Target, a Knr4/Smi1-like domain-containing protein from Bacillales: MTRFTETNGPLSMEQIEKFESKHGITLPDQYKGFLQEFNGGRPVPKMFKISDEQGPDIVRLFFGIGDMYGNLDENIKIYEDRLPIGFVPIGNDPGGNLICIGTDEEFAGKIYFWDHEEEPEDPDDMSNVYLIANSFSDFLVQMYENPYT

Starting binder, a 65-residue minibinder: MSKDLSPGEKKALRKEARAFVARARQGLVTNEEIREVIDEWEASGVTLLRQFIVRLRRVLEERAQ

The two are predicted to dock like this:
């Protein structure tokens, strides 16, 4: 199944709850389970489909809690005024696009792709956002290997 | 409850909240005004405002340093 390299875990639930309090968010349970065990890392396999029209992409890195390269705190700070409210950047692709998890209302628990080259004037218009999975676990399970390697 | 806002009402509210947070970060509103808005937003029970409240509290914390 999905494996991870370059991980930074484990974390305690107390560390995760402190992070949630710091940012005023409630992270989905499946994603918190990933943070507890791995705290970020590079998935294997790493390919996913954005949509039939947009085609395939890869996850470069899932971010972790801490001061490591590719950390959640830094990416939340960088993107908070550019992302829809209630979206947390949890990973990226090589092109600077983001994998996000929804935390609020109808978005809660769902996984999104955010295209940095199509940013709208109002981030909450979400015209550059694609639903790619209904949960973090479903996202991990759907990833696949490049069929040409 | 206020969480039954229409899509149009939510859009307008997010836009207003972003604009207020931006003015607060720019030093264009007083601490008293920020606290009044935080109290109003908390009392509203509108979930989308939760993260904007956190951002406003950070402005107050930064000003106190």
């Amino acid at each position: 199944m999905t494996r991870f390299t370059e991980t930074n875990g484990p974390l305690s639930m107390e560390q995760i709850e402190k992070f949630e309090s710091k940012h005023g968010i409630t992270l989905p349970d499946q994603y918190k389970g990933f943070l507890q065990e791995f705290n970020g890392g590079r998935p294997v396999p790493k390919m996913f489909k954005i949509s039939d029209e947009q085609g395939p992409d890869i996850v470069r890195l899932f971010f972790g809690i801490g001061d490591m390269y590719g950390n959640l705190d830094e990416n939340i700070k960088i993107y908070e005024d550019r992302l829809p409210i209630g979206f947390v950047p949890i990973g990226n692709d090589p092109g600077g696009n983001l994998i996000c998890i929804g935390t609020d209302e109808e978005f809660a628990g769902k996984i999104y792709f955010w295209d940095h080259e199509e940013e709208p004037e109002d981030p909450d218009d979400m015209s550059n956002v694609y639903l790619i999975a209904n949960s973090f676990s479903d996202f991990l399970v759907q990833m696949y290997e490049n069929p040409y390697t | 409850m206020s969480k039954d806002l229409s899509p149009g009402e939510k859009k307008a509210l997010r836009k207003e909240a972003r604009a207020f947070v931006a003015r607060a970060r720019q030093g264009l509103v007083t601490n008293e005004e920020i606290r009044e808005v935080i109290d109003e937003w908390e009392a509203s029970g509108v979930t989308l405002l939760r993260q904007f409240i956190v951002r406003l509290r950070r402005v107050l914390e930064e000003r106190a340093q």

The site centered on the target's Leu83–Ile85 loop, flanked by acidic residues: Glu80 and Asp81 on a helix, along with Asp104, Glu105 and Asp124. Target residues Lys22 to Ile25 formed another edge. The binder faced this surface with helices 1 and 3.

Every structure and outcome here came from computation, and nothing was measured at the bench. Each design was made from, and compared with, the best one so far, called the baseline. Mutations always refer to the binder.

When p.Arg18Ile and p.Arg55Asn were introduced into the starting binder, predicted binding was greatly weakened. On helix 1, Arg18 had hydrogen-bonded to the backbone of target Leu83, rested against Pro123 and formed a salt bridge with Asp124. On helix 3, Arg55 had lain against target Glu80 and paired with Asp81. Both replacements were shorter and uncharged, and the variant could not be placed reliably.

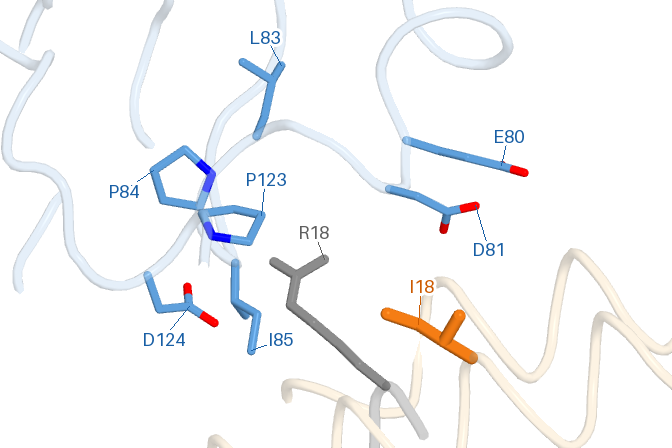
Close-up of p.Arg18Ile, with the old side chain gray, the new one orange, and target residues including Leu83, Pro123 and Asp124 blue. Dashes in these pictures mark polar contacts in a single prediction; the text follows the consensus of the predictions, so the two can differ.

For p.Arg55His, the prediction was a probable impairment. Histidine still touched target Glu80 but lost the salt bridge to Asp81, plausibly because it is shorter than arginine and mostly neutral. Binder Arg14 also lost its pairing with target Asp124.

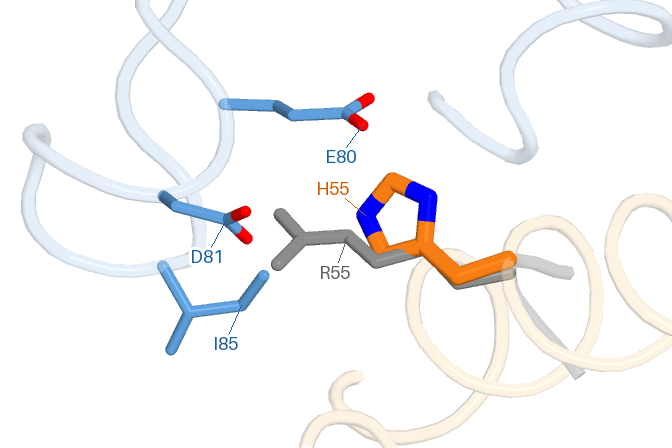
p.Arg55His beside target Glu80, Asp81 and Ile85.

Modelled binding under p.Arg50Asn and p.Gln51Arg was impaired. On helix 3, Arg50 had hydrogen-bonded to the backbone of target Gly24, while Gln51 had nestled against target Ile25 and Ile85. No dependable complex emerged, and neither mutation could be singled out as the cause.

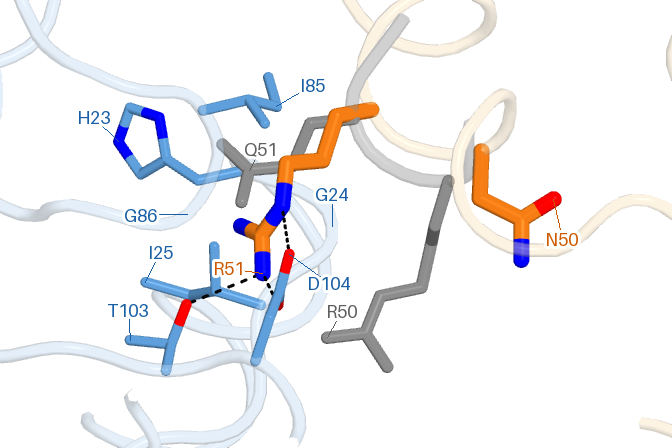
p.Gln51Arg and p.Arg50Asn near target Gly24, Ile25 and Ile85.

Swapping in p.Arg25His and p.Arg55His gave a much weaker predicted binder, with no trustworthy placement. Arg25, on helix 1, had formed salt bridges with target Glu80 and Asp81, the pair that binder Arg55 also engaged. The drop exceeded that of p.Arg55His alone, suggesting that Arg25 made a contribution of its own.

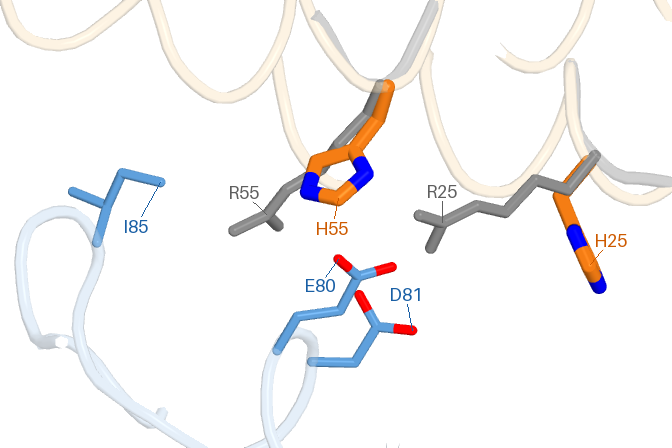
p.Arg55His and p.Arg25His laid onto the baseline's pose, by target Glu80 and Asp81.

On the next prediction, p.Arg18His with p.Leu48Pro made binding far weaker. The arginine that had reached target Leu83, Pro123 and Asp124 was gone, and the binding mode became uncertain. Binder Leu48 had only grazed target Ile85, but proline lacks a backbone amide hydrogen and may have disturbed helix 3.

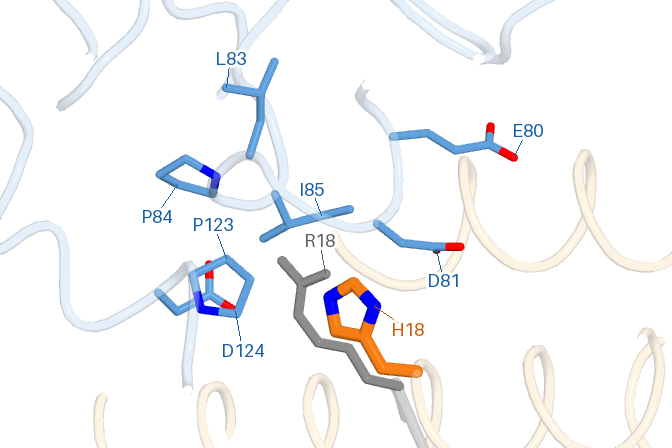
p.Arg18His among target Leu83, Pro123 and Asp124.

When p.Arg18Gln was introduced alone, computed binding was weakened, and no reliable arrangement was found. Glutamine can donate hydrogen bonds, as arginine had to the backbone of target Leu83, but it has less reach and no charge to offer Asp124. Polarity alone appeared insufficient.

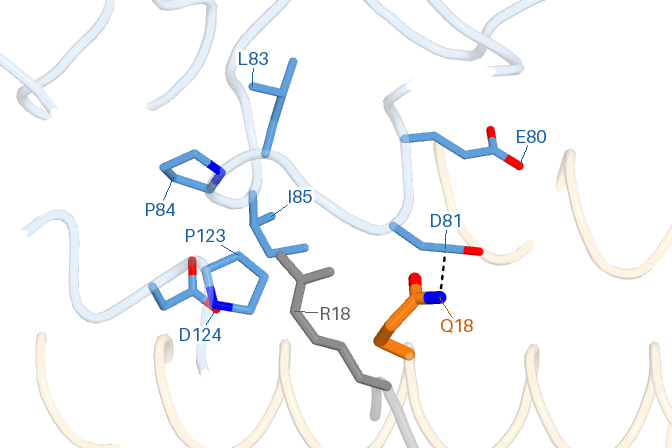
p.Arg18Gln with target Leu83, Pro123 and Asp124.

For p.Leu48Gln, the prediction was a probable wash, and the baseline stayed. Leucine had skimmed target Ile85 from helix 3, and glutamine made similarly faint contact with Ile85 and Asp104, as suits a peripheral position. Binder Arg50 lost its hydrogen bond to target Gly24 at no evident cost.

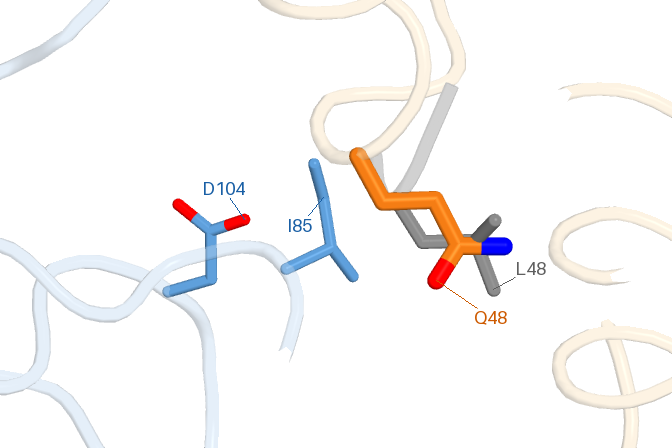
p.Leu48Gln next to target Ile85 and Asp104.

Predicted binding under p.Val54Ala was improved, and this design became the baseline. Alanine sat against target His23 as valine had, while binder Arg50 again gave up its bond to the target's Gly24 backbone. The contacts did not explain the gain. Alanine favors helices more than branched valine does, and its smaller size may have let helix 3 settle more comfortably.

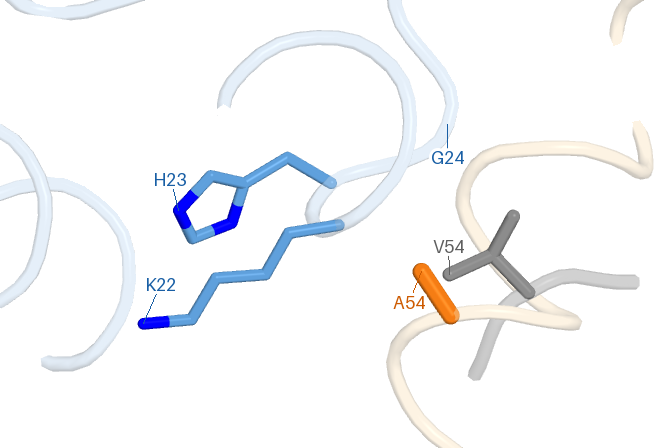
p.Val54Ala facing target Lys22, His23 and Gly24.

With p.Leu48Phe and p.Ala54Arg swapped in, the binder ended up far weaker in the prediction. Yet Phe48 now pressed on target Ile85, and Arg54 lay against target Lys22 and His23, hydrogen-bonding to the Lys22 backbone. These added contacts did not account for the loss. Crowding at either position, or a positive charge placed near the target's lysine, may have outweighed them.

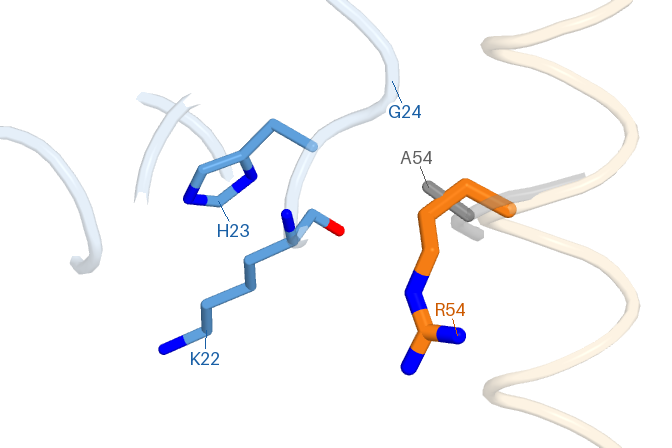
p.Ala54Arg alongside target Lys22, His23 and Gly24.

As modelled, p.Arg25Lys with p.Arg55Lys made binding weaker. Lys25 retained the salt bridges to target Glu80 and Asp81. In the current baseline Arg55 had also paired with both acids, whereas Lys55 kept only the packing and backbone hydrogen bond with Glu80. This hinted that arginine's broad guanidinium group mattered at position 55 beyond its charge, although neither lysine was tested alone.

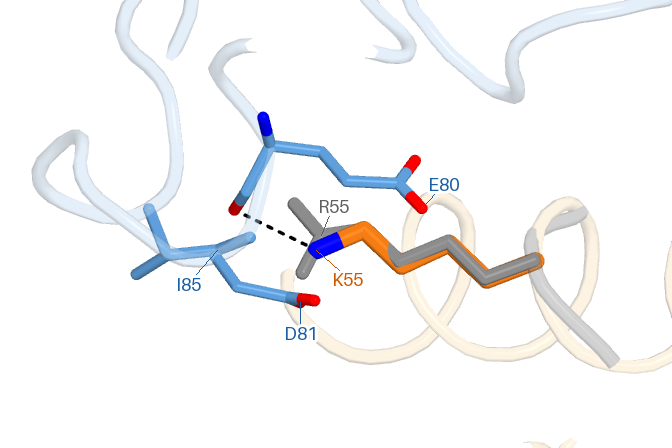
p.Arg55Lys by target Glu80, Asp81 and Ile85.

When p.Arg18Met entered the baseline, predicted binding was sharply weakened. Methionine leaned on target Asp81 in place of arginine's contacts with Leu83, Pro123 and Asp124, and binder Arg55 lost its hydrogen bond to the target's Glu80 backbone. A long, flexible side chain seemed a poor substitute without the charged, hydrogen-bonding tip.

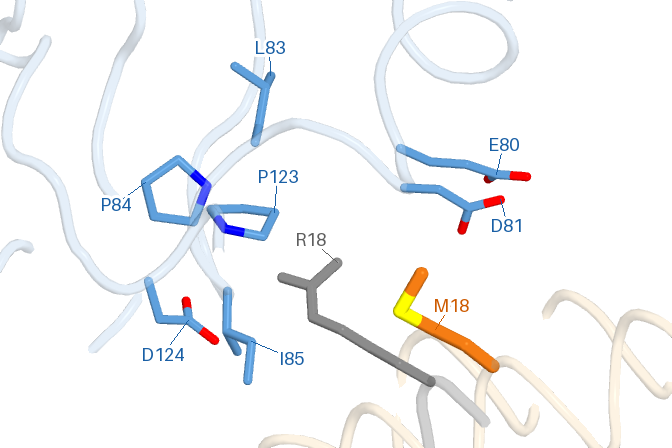
p.Arg18Met amid target Asp81, Leu83, Pro123 and Asp124.

For p.Arg25Asp with p.Ala54Tyr, the computed verdict was a probable large impairment, with no credible complex. Asp25 put a negative charge where arginine had paired with target Glu80 and Asp81, and Tyr54 put a bulky ring where alanine had met target His23. Repulsion and crowding were both plausible but could not be separated.

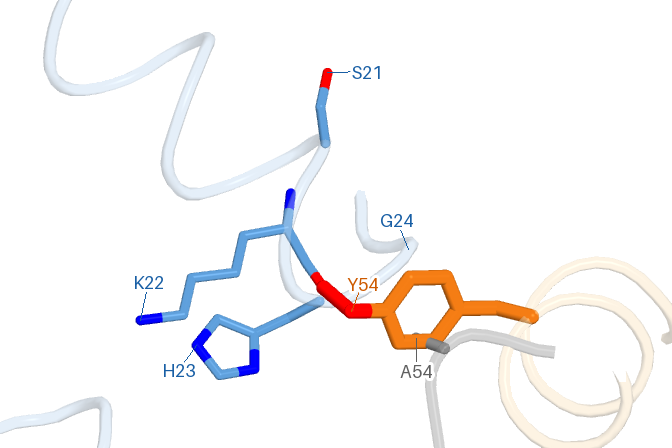
p.Ala54Tyr near target Lys22, His23 and Gly24.

Expected binding under p.Lys15Tyr and p.Glu62Gln was severely impaired, and the binder's position was left unresolved. Lys15 on helix 1 had only brushed target Asp122, while Glu62 on helix 3 had formed a salt bridge with target Lys77. Each mutation removed a complementary charge, though such modest contacts did not fully explain so large a fall.

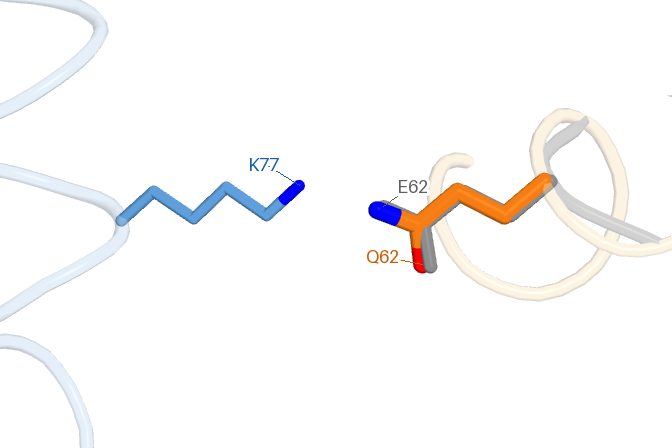
p.Glu62Gln laid onto the baseline's pose, opposite target Lys77.

Swapping in p.Arg25Trp left a far weaker predicted binder that could not be docked convincingly. Tryptophan could not replace the salt bridges to target Glu80 and Asp81, and its rigid ring may also have fitted poorly. A change at position 25 was thus enough by itself to upset the modelled interface.

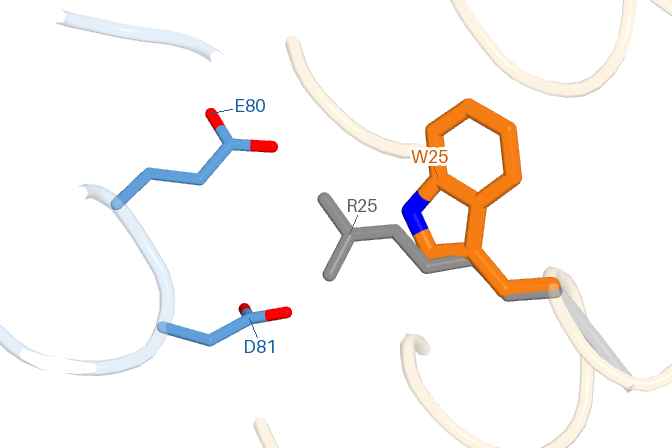
p.Arg25Trp superposed on the baseline's pose, with target Glu80 and Asp81.

According to the prediction, p.Gln51His with p.Glu62Tyr made binding weaker. His51 left target Ile25, lay against Ile85, Gly86 and Asp104, and hydrogen-bonded to Asp104 and the Gly24 backbone. Binder Arg18 and Arg58 gained bonds to the backbones of target Asp81 and Lys22, respectively, and binder Arg50 paired with target Asp104. Tyr62, however, made no lasting contact. Losing the salt bridge to target Lys77 may have outweighed the gains, but His51 could also have been responsible.

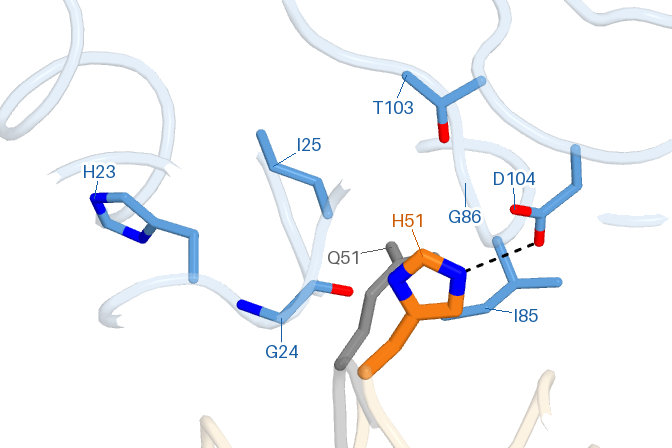
p.Gln51His among target Gly24, Ile25, Ile85, Gly86 and Asp104.

When p.Gln51Glu was introduced, predicted binding was improved, and the mutation joined p.Val54Ala in the baseline. Glutamate kept glutamine's packing against target Ile25 and Ile85 and added a hydrogen bond to the Gly86 backbone. Binder Thr47 also gained a hydrogen bond to target Asp104. A carboxylate is a good acceptor for a backbone amide, which may explain why an acid suited this spot on a largely acidic surface.

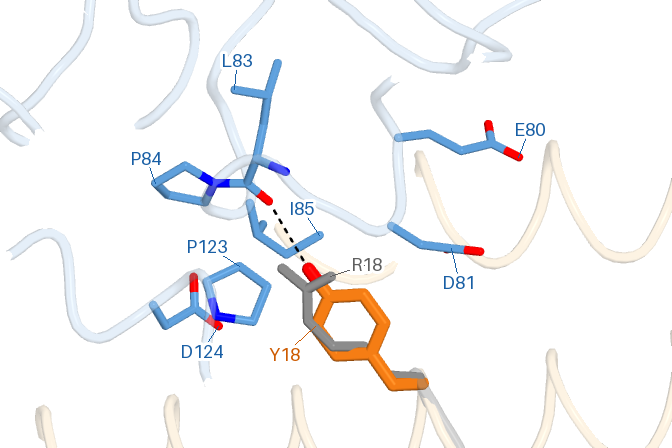
p.Arg18Tyr with target Leu83, Pro123 and Asp124.

For p.Arg18Tyr, tried just before p.Gln51Glu and so compared with the baseline carrying only p.Val54Ala, the prediction was a probable large impairment, and it was not carried forward. No reliable complex formed. Tyrosine's neutral, stiff ring seemed unable to reproduce arginine's hold on the target's Leu83 backbone and Asp124.

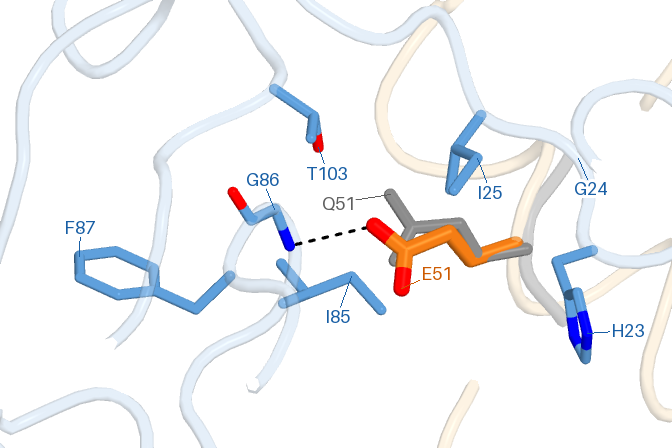
p.Gln51Glu beside target Ile25, Ile85 and Gly86.

Computed binding under p.Thr47Ser and p.Phe52Leu, added to the baseline with p.Val54Ala and p.Gln51Glu, was improved, and both helix 3 mutations were kept. Ser47 held threonine's hydrogen bond to target Asp104 and also reached Glu105. Leu52 covered target Ile85 as phenylalanine had, while binder Arg14 lost its salt bridge to target Asp124. The gain could have come from the added bond, a better hydrophobic fit, or both.

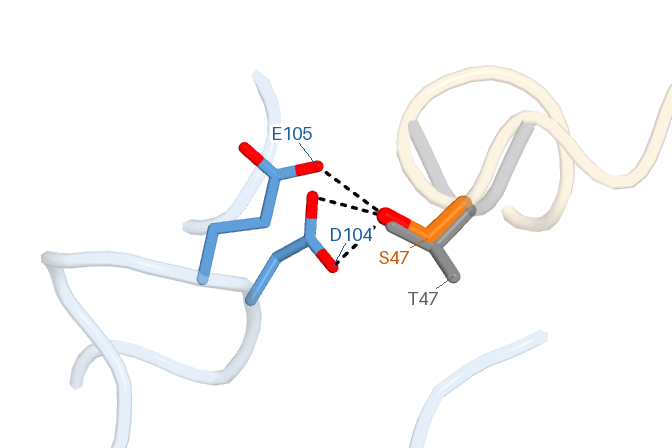
p.Thr47Ser next to target Asp104 and Glu105.

The best design overall carried p.Thr47Ser, p.Gln51Glu, p.Phe52Leu and p.Val54Ala. It was predicted to bind far better than the start, with a confidently modelled interface.

Its sequence: MSKDLSPGEKKALRKEARAFVARARQGLVTNEEIREVIDEWEASGVSLLRELIARLRRVLEERAQ

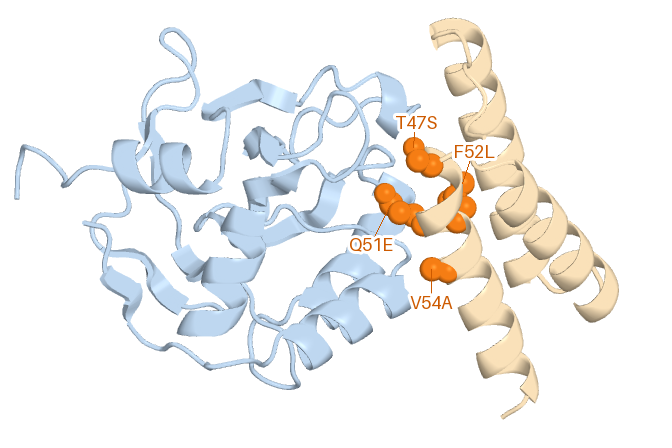
The whole final complex, with the target pale blue, the binder pale orange and side chains that differ from the start as orange spheres.

The predictions favored arginine at binder positions 18, 25 and 55. Arg18 linked the target's Leu83 backbone to Asp124, and every design that replaced it fared worse. Arg25 and Arg55 converged on target Glu80 and Asp81, where even a pair of lysines fell short. Around them in the final model, binder Lys10, Lys15 and Arg58 paired with target Glu105, Asp122 and Glu80, respectively.

Along helix 3, the predictions favored a small residue at 54 against target His23 and glutamate at 51 for the target's Gly86 backbone. They also favored, as a pair, serine at 47 near target Asp104 and Glu105 and leucine at 52 on target Ile85. Position 48 tolerated glutamine. The clearest thing to avoid was replacing the central arginines. On evidence from paired mutations only, the predictions also argued against bulky residues at 54, proline at 48 and the loss of binder Glu62 opposite target Lys77.